Client: The target is the sulfur carrier protein ThiS from Thiomicrorhabdus: MTIQILINEQEFELAEQSSLADAAQAFGATMPFALLLNNKFIPASEHQTTAIDNHDRIEIISAIQGG

The starting minibinder is: QPEGDLSEEEIEEFARVLKEILEEAKKSGSVEAQLIRILKLVEKIFENQTSPEIKKKIRDIMSDILKEFAEAMKEEEAKAKAKHQ

Folding the sequences together gives this model.
């Protein structure tokens, strides 16, 4: 079973019970980056423990766009 | 605290990460593009906060980022003018 989310307005398909860390990896984000989940800043220490849900909106900003 | 408001700890990490992003952008020459993205991100976070104290801290972060950007642009301008001598 998969969920469908938006990362920087692009659609991504991830496994159920994926974390924000999984989403960042799927996007190709490279450190340092900032991440918002549904317009809320989530610190990096919480990425691995924060679950994402279907239709979540994630925004990632890094020094180099695209990864 | 109110739903969606950041803690002071989260604000400090946010400030640290943004400064790191800006430092890397300086190395790659993409400072202007990344500043625009940073400012839009800060605006979204700012509008989600309800506490005046938290909003002030976020404004201070934005002010620091703009100062760093202005310093970088001043240095670039000085270099450009120096080559005309």
């Amino acid at each position: 079973m998969t969920i469908q989310i938006l990362i920087n307005e692009q659609e991504f398909e991830l496994a159920e019970q994926s974390s924000l860390a999984d989403a960042a990896q799927a996007f190709g984000a490279t450190m340092p980056f900032a991440l918002l989940l549904n317009n809320k800043f989530i610190p990096a220490s919480e990425h691995q423990t924060t679950a994402i849900d279907n239709h979540d909106r994630i925004e990632i900003i890094s020094a180099i766009q695209g990864g | 605290q109110p739903e969606g408001d950041l803690s002071e700890e989260e604000i400090e990490e946010f400030a640290r990460v943004l400064k790191e992003i800006l430092e890397e952008a300086k190395k790659s020459g993409s400072v202007e593009a990344q500043l625009i993205r940073i400012l839009k991100l800060v605006e979204k976070i700012f509008e989600n906060q309800t506490s005046p104290e938290i909003k002030k801290k976020i404004r201070d972060i934005m002010s620091d980022i703009l100062k760093e950007f202005a310093e970088a642009m001043k240095e670039e301008e000085a270099k450009a003018k120096a080559k005309h001598q």

Consultant: Every structure and binding outcome here is predicted, not measured.

Client: Is the R37A+L41M variant predicted to bind less well than the starting design?

Consultant: No, better, so it becomes the running best. In the binder's second helix, A37 gives up arginine's hydrogen bond to target Q65 but still touches target I61. M41 keeps leucine's contacts with target L36 and I61 and adds A34. Flexible methionine may suit this nonpolar strand surface, though neither substitution is tested alone.

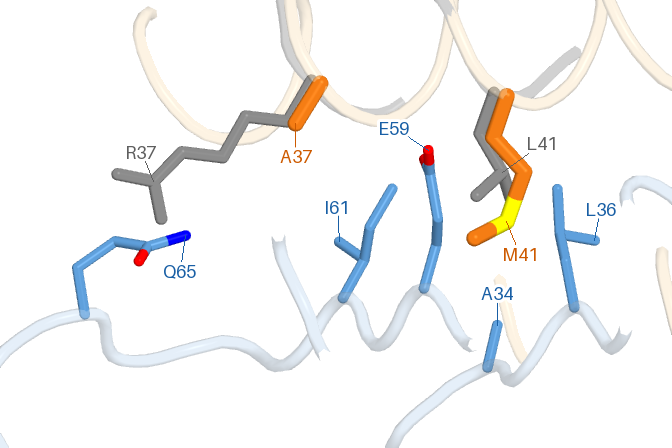
R37A+L41M beside target A34, L36, I61 and Q65, with old side chains gray, new ones orange and target residues blue. In every panel, a dashed line is a polar contact in that particular model; some don't hold up in repeat predictions, and the text doesn't count them.

Client: How should V17H+Q34Y rank against the running best?

Consultant: Far below it in predicted binding, and in a different pose. Binder V17 lies against target F33 and F41, while binder Q34 hydrogen-bonds to target Q65 and the S62 backbone. Neither larger replacement holds a steady contact.

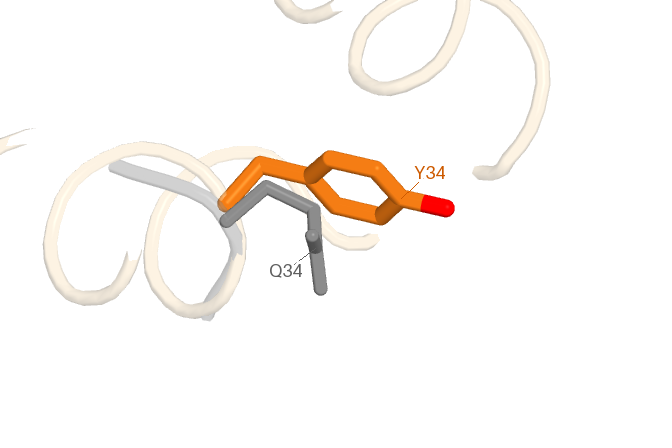
Q34Y, with the old binder laid onto the new pose and no target residue near enough to draw.

Client: If E20I+I21W were made, would predicted binding suffer?

Consultant: Yes, severely, with no reliable pose emerging. In the first helix, binder E20 touches target P32, and binder I21 nestles among target P32, F33, A34, I61 and S62. Tryptophan is plausibly too big for that site.

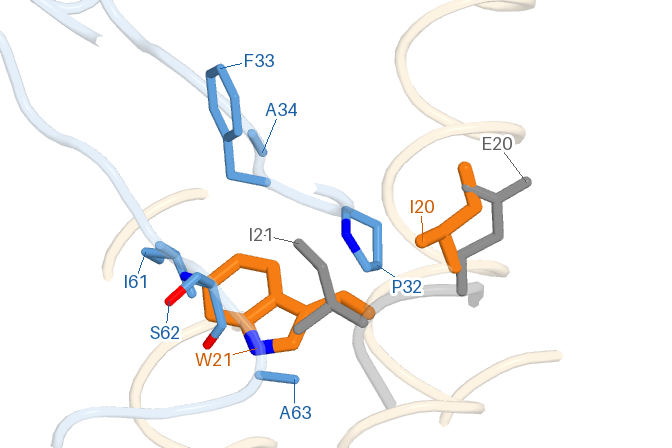
E20I+I21W laid onto the earlier pose, near target P32, F33 and I61.

Client: Good or bad for binding: Q34V+N48A?

Consultant: Good, by prediction, and both carry forward. Binder V34 keeps glutamine's contact with target A63 without its hydrogen bonds, and A48 loses asparagine's bond to the target N39 backbone. Binder K44 now also rests against target E59. Those hydrogen bonds appear dispensable, perhaps because water satisfies the same groups.

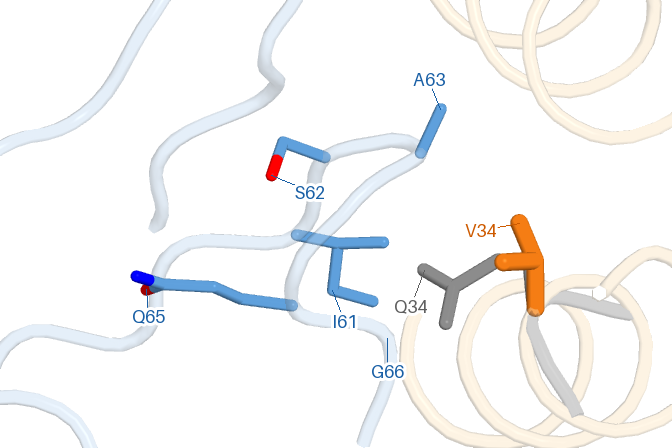
Q34V beside target S62, A63 and Q65.

Client: Might E10I+V34M+K44Y be expected to bind more poorly?

Consultant: Yes, far more poorly, and the binder cannot be placed with confidence. The variant removes binder E10's like charge near target E46, but also lengthens the side chain against target A63 and removes binder K44's salt bridge to target E59. That lost charge pair is one possible cause.

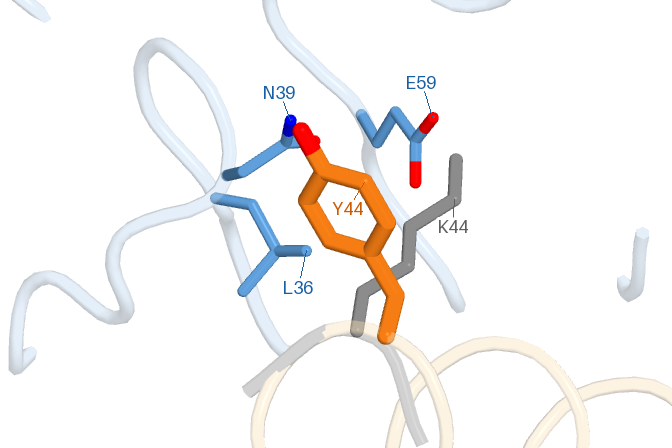
K44Y laid onto the earlier pose, near target L36, N39 and E59.

Client: Could L18R+A37I strengthen binding?

Consultant: No, predicted binding falls sharply, with no dependable pose. Binder L18 only grazes target A34, so arginine may instead disturb the binder's own packing. Isoleucine also puts a branched side chain where alanine meets target I61.

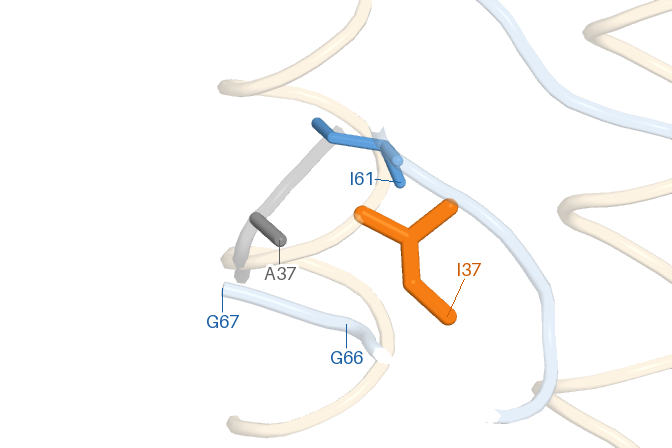
A37I laid onto the earlier pose, near target I61, G66 and G67.

Client: Does the Q1S variant bind less well than the running best?

Consultant: No, it is predicted to bind better and becomes the running best. Neither residue at the binder's N-terminus steadily touches the target, so contacts do not explain the gain.

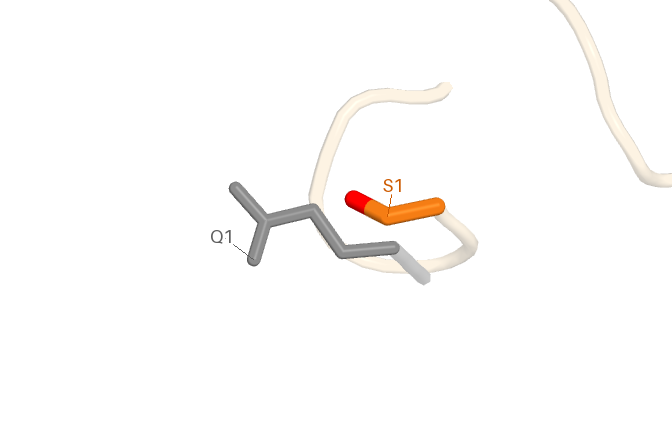
Q1S, with no target residue near enough to draw.

Client: Where should E24K rank?

Consultant: About level in predicted binding, so it is not kept. Binder K24 retains glutamate's contact with target A63 and adds a hydrogen bond to the target M31 backbone. Charge seems to matter little here.

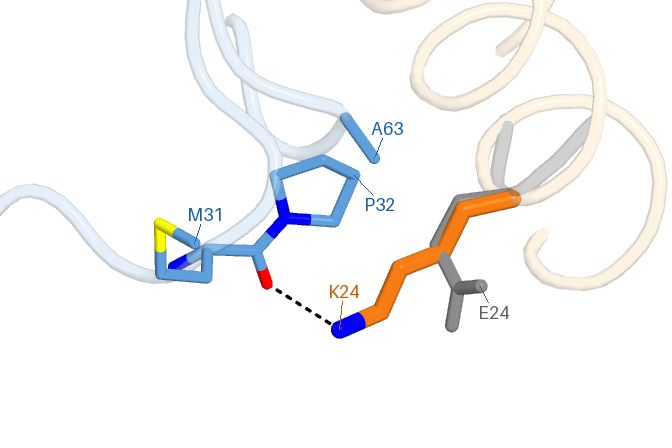
E24K beside target M31, P32 and A63.

Client: Would binding suffer with E10H+A37K+I38W?

Consultant: Yes, it is predicted to. Binder H10 trades a like-charge pairing for a hydrogen bond to target E46 and touches P43. However, binder K37 and W38 add bulk near target I61 without new partners, and binder I21 loses target A34. The bulk may shift the helices.

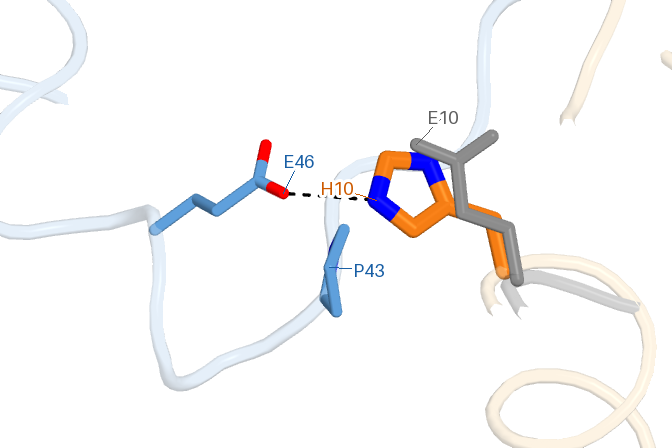
E10H beside target P43 and E46.

Client: Is L35F good or bad for binding?

Consultant: Neither, in the prediction, and it is not kept. Neither side chain steadily touches the target. Nearby, binder A33 gains target G66 while binder V34 loses target Q65.

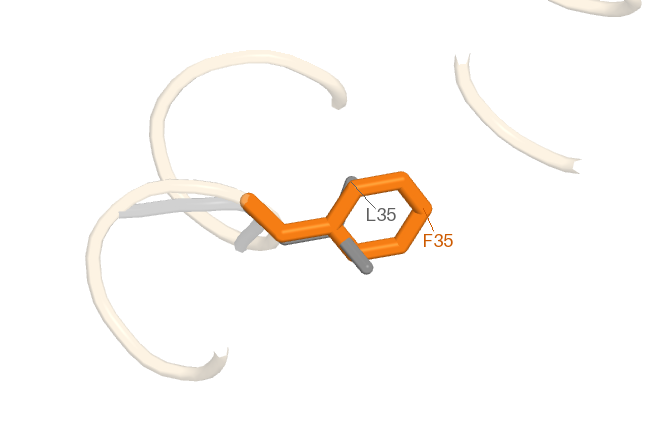
L35F, with no target residue near enough to draw.

Client: Might L18R+I45V bind more poorly?

Consultant: Yes, much poorer binding is expected, with no trustworthy pose. Valine shortens the binder side chain resting on target L36. Both variants containing L18R lose their pose, which casts suspicion on putting a charge at that barely contacting leucine.

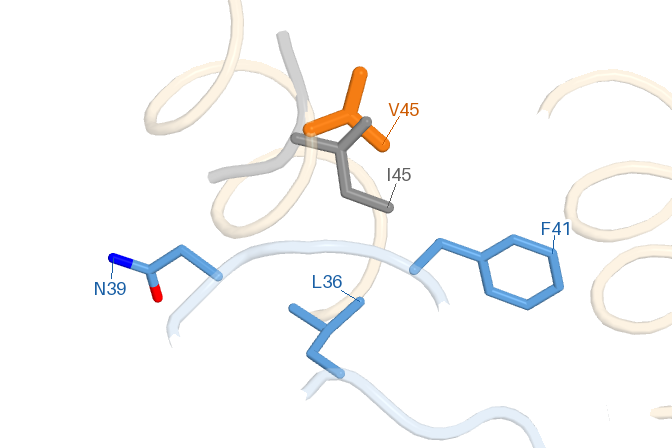
I45V laid onto the earlier pose, near target L36, N39 and F41.

Client: Could E10M+E20F+I38L boost binding?

Consultant: No, it likely reduces it. Binder M10 only brushes target K40, F41 and P43, and binder F20 meets target P32 as glutamate does. Binder L38 sits more firmly on target I61, but binder I21 loses that contact. The added nonpolar surface seems to buy little.

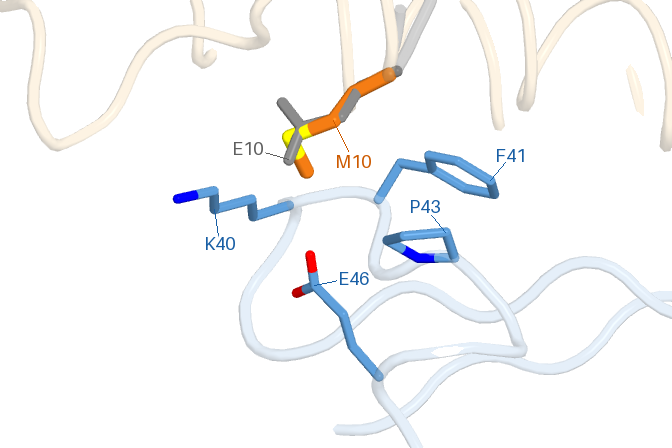
E10M beside target K40, F41, P43 and E46.

Client: Does E10R+I21V bind less well than the running best?

Consultant: No, about as well by prediction, so nothing carries forward. Binder R10 turns repulsion into a salt bridge with target E46 and hydrogen-bonds to the target F41 backbone. Binder V21 keeps isoleucine's partners except target A34. A gain and a loss may cancel, or both may be minor.

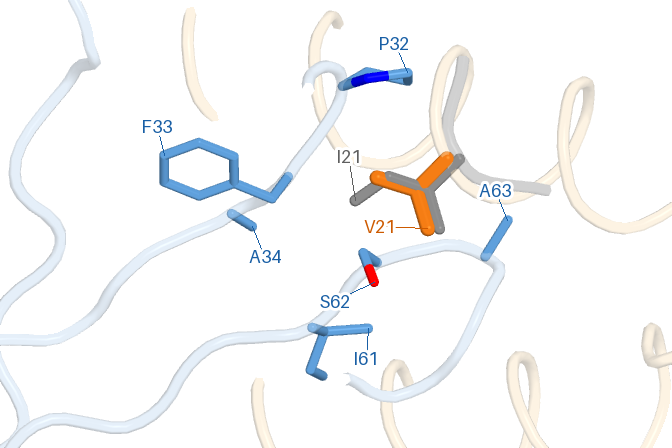
I21V among target P32, F33, A34, I61 and S62.

Client: How should M41W rank?

Consultant: Below the running best in predicted binding. Tryptophan keeps methionine's partners, adds target L35, E59 and I60, and hydrogen-bonds to E59. Yet binder K44 no longer lies against E59. The rigid ring may crowd its neighbor, and broader contact does not ensure a better fit.

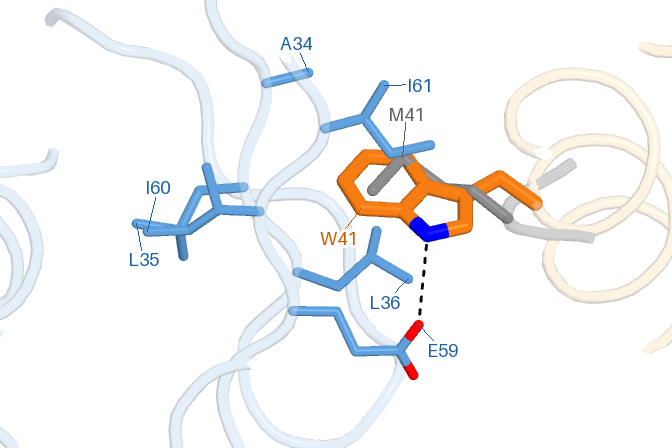
M41W beside target A34, L36, E59 and I61.

Client: If E3Q+F14Y were made, would binding suffer?

Consultant: Yes, the predicted loss is large. Binder Q3 loses glutamate's faint contact with target K40. Binder Y14 still meets target F41, but binder V17 no longer does. The added hydroxyl may unsettle this nonpolar cluster, though the lost charge could contribute.

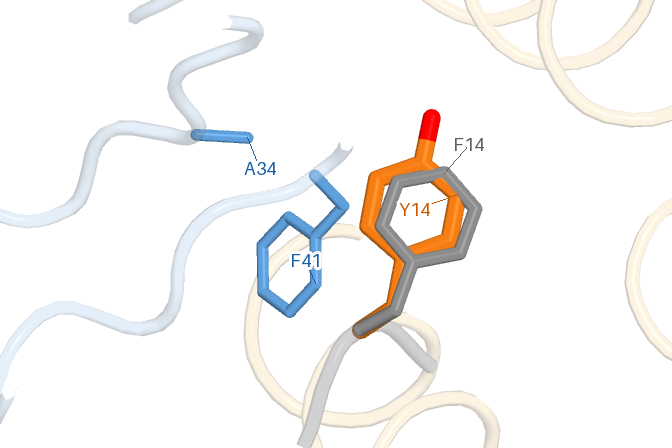
F14Y beside target A34 and F41.

Client: Good or bad: R16S+E20P?

Consultant: Bad, according to the prediction. Binder position 16 has no steady target contact either way, and P20 still touches target P32. But binder E13 and V17 lose target F41, and binder I21 loses target A34, consistent with proline distorting the first helix.

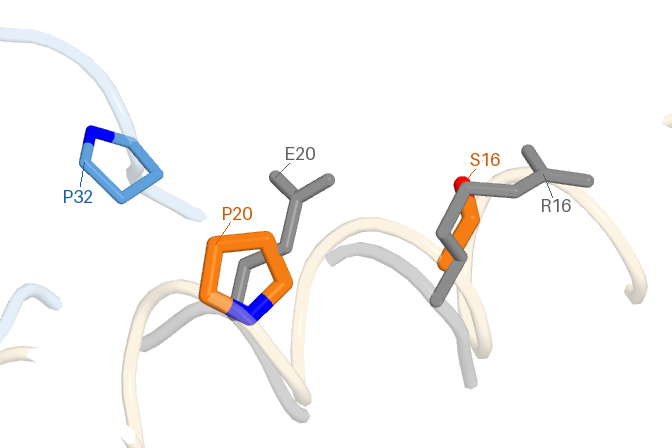
R16S+E20P near target P32.

Client: Might E24N bind more poorly?

Consultant: No, similar binding is expected, and the running best stands. Binder N24 touches target P32 instead of A63. As with lysine, this position appears tolerant of a polar swap.

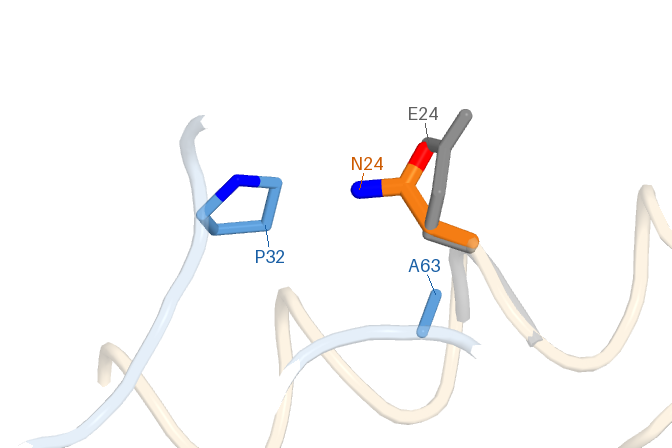
E24N beside target P32 and A63.

Client: Could S30K+I38V+I45V boost binding?

Consultant: Yes, it likely does, and all three carry forward. Binder K30 loses serine's hydrogen bond to the target A63 backbone. Binder V38 still skims target I61, and V45 still rests on target L36. Binder M41 gains target E59, and binder L6 gains target K40. Smaller side chains may let the helix settle, though no single substitution can be credited. I45V's presence here further implicates L18R in their earlier pairing.

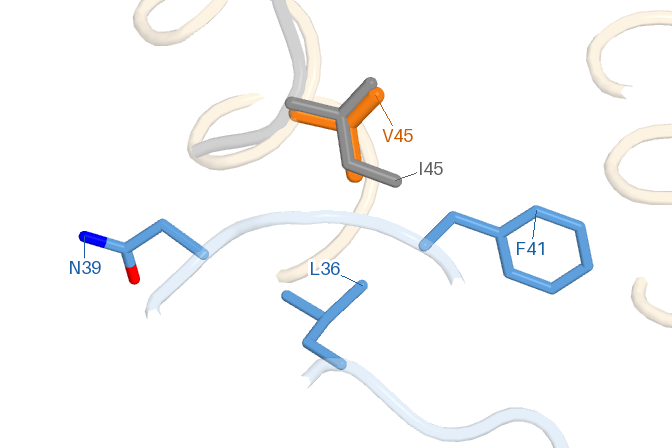
I45V beside target L36, N39 and F41.

Client: Does V38D+V45H bind less well than the running best?

Consultant: Yes, far less well in the prediction. Binder H45 keeps target L36, adds F41 and hydrogen-bonds to the N39 backbone, while binder D38 hardly reaches target I61. Binder V17 loses target F41, and binder M41 loses target A34. Polar groups, especially a charged one, probably fit poorly in these nonpolar surroundings.

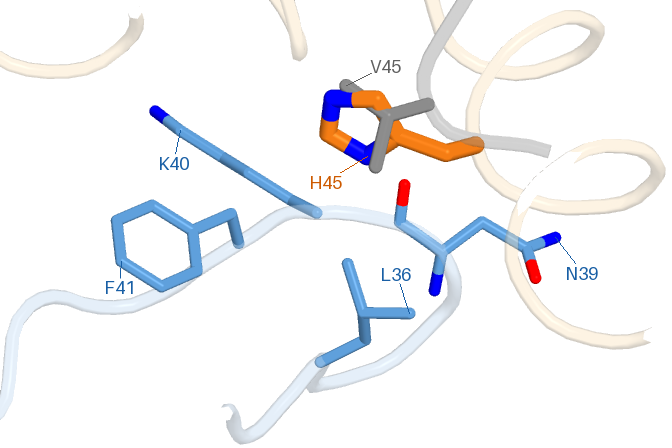
V45H beside target L36, N39, K40 and F41.

Client: Which design is best overall?

Consultant: The one carrying Q1S+S30K+Q34V+R37A+I38V+L41M+I45V+N48A, predicted to bind far better than the start, with a confidently modelled interface: SPEGDLSEEEIEEFARVLKEILEEAKKSGKVEAVLIAVLKMVEKVFEAQTSPEIKKKIRDIMSDILKEFAEAMKEEEAKAKAKHQ

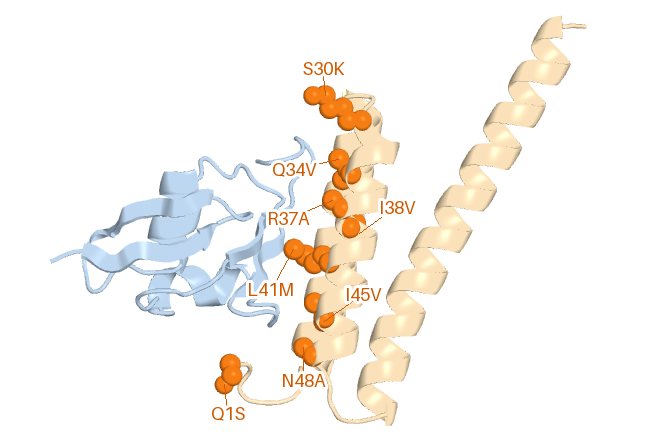
The final complex, with the target pale blue, the binder pale orange and side chains differing from the start as orange spheres.

Client: What does this target want from a binder?

Consultant: The predictions favor closely fitted nonpolar side chains on both helices. On the first, binder F14 and V17, helped by L6 and E13, cover target F41, while binder I21 fills the site around target P32, F33 and I61. On the second, they favor flexible M41 across target A34, L36 and I61, with small V34, A37 and V45 against target A63, I61 and L36. Binder K44 supplies a salt bridge to target E59, and binder position 24 accepts varied polar residues.

They disfavor tryptophan at binder position 41. With less certainty, because the substitutions come in groups, they disfavor bulk at 21, 34 and 37, charge at 18 and 38, polar rings at 14, 17 and 45, and proline in the first helix. Extra hydrogen bonds alone are a poor guide, since every improvement at the interface gives some up.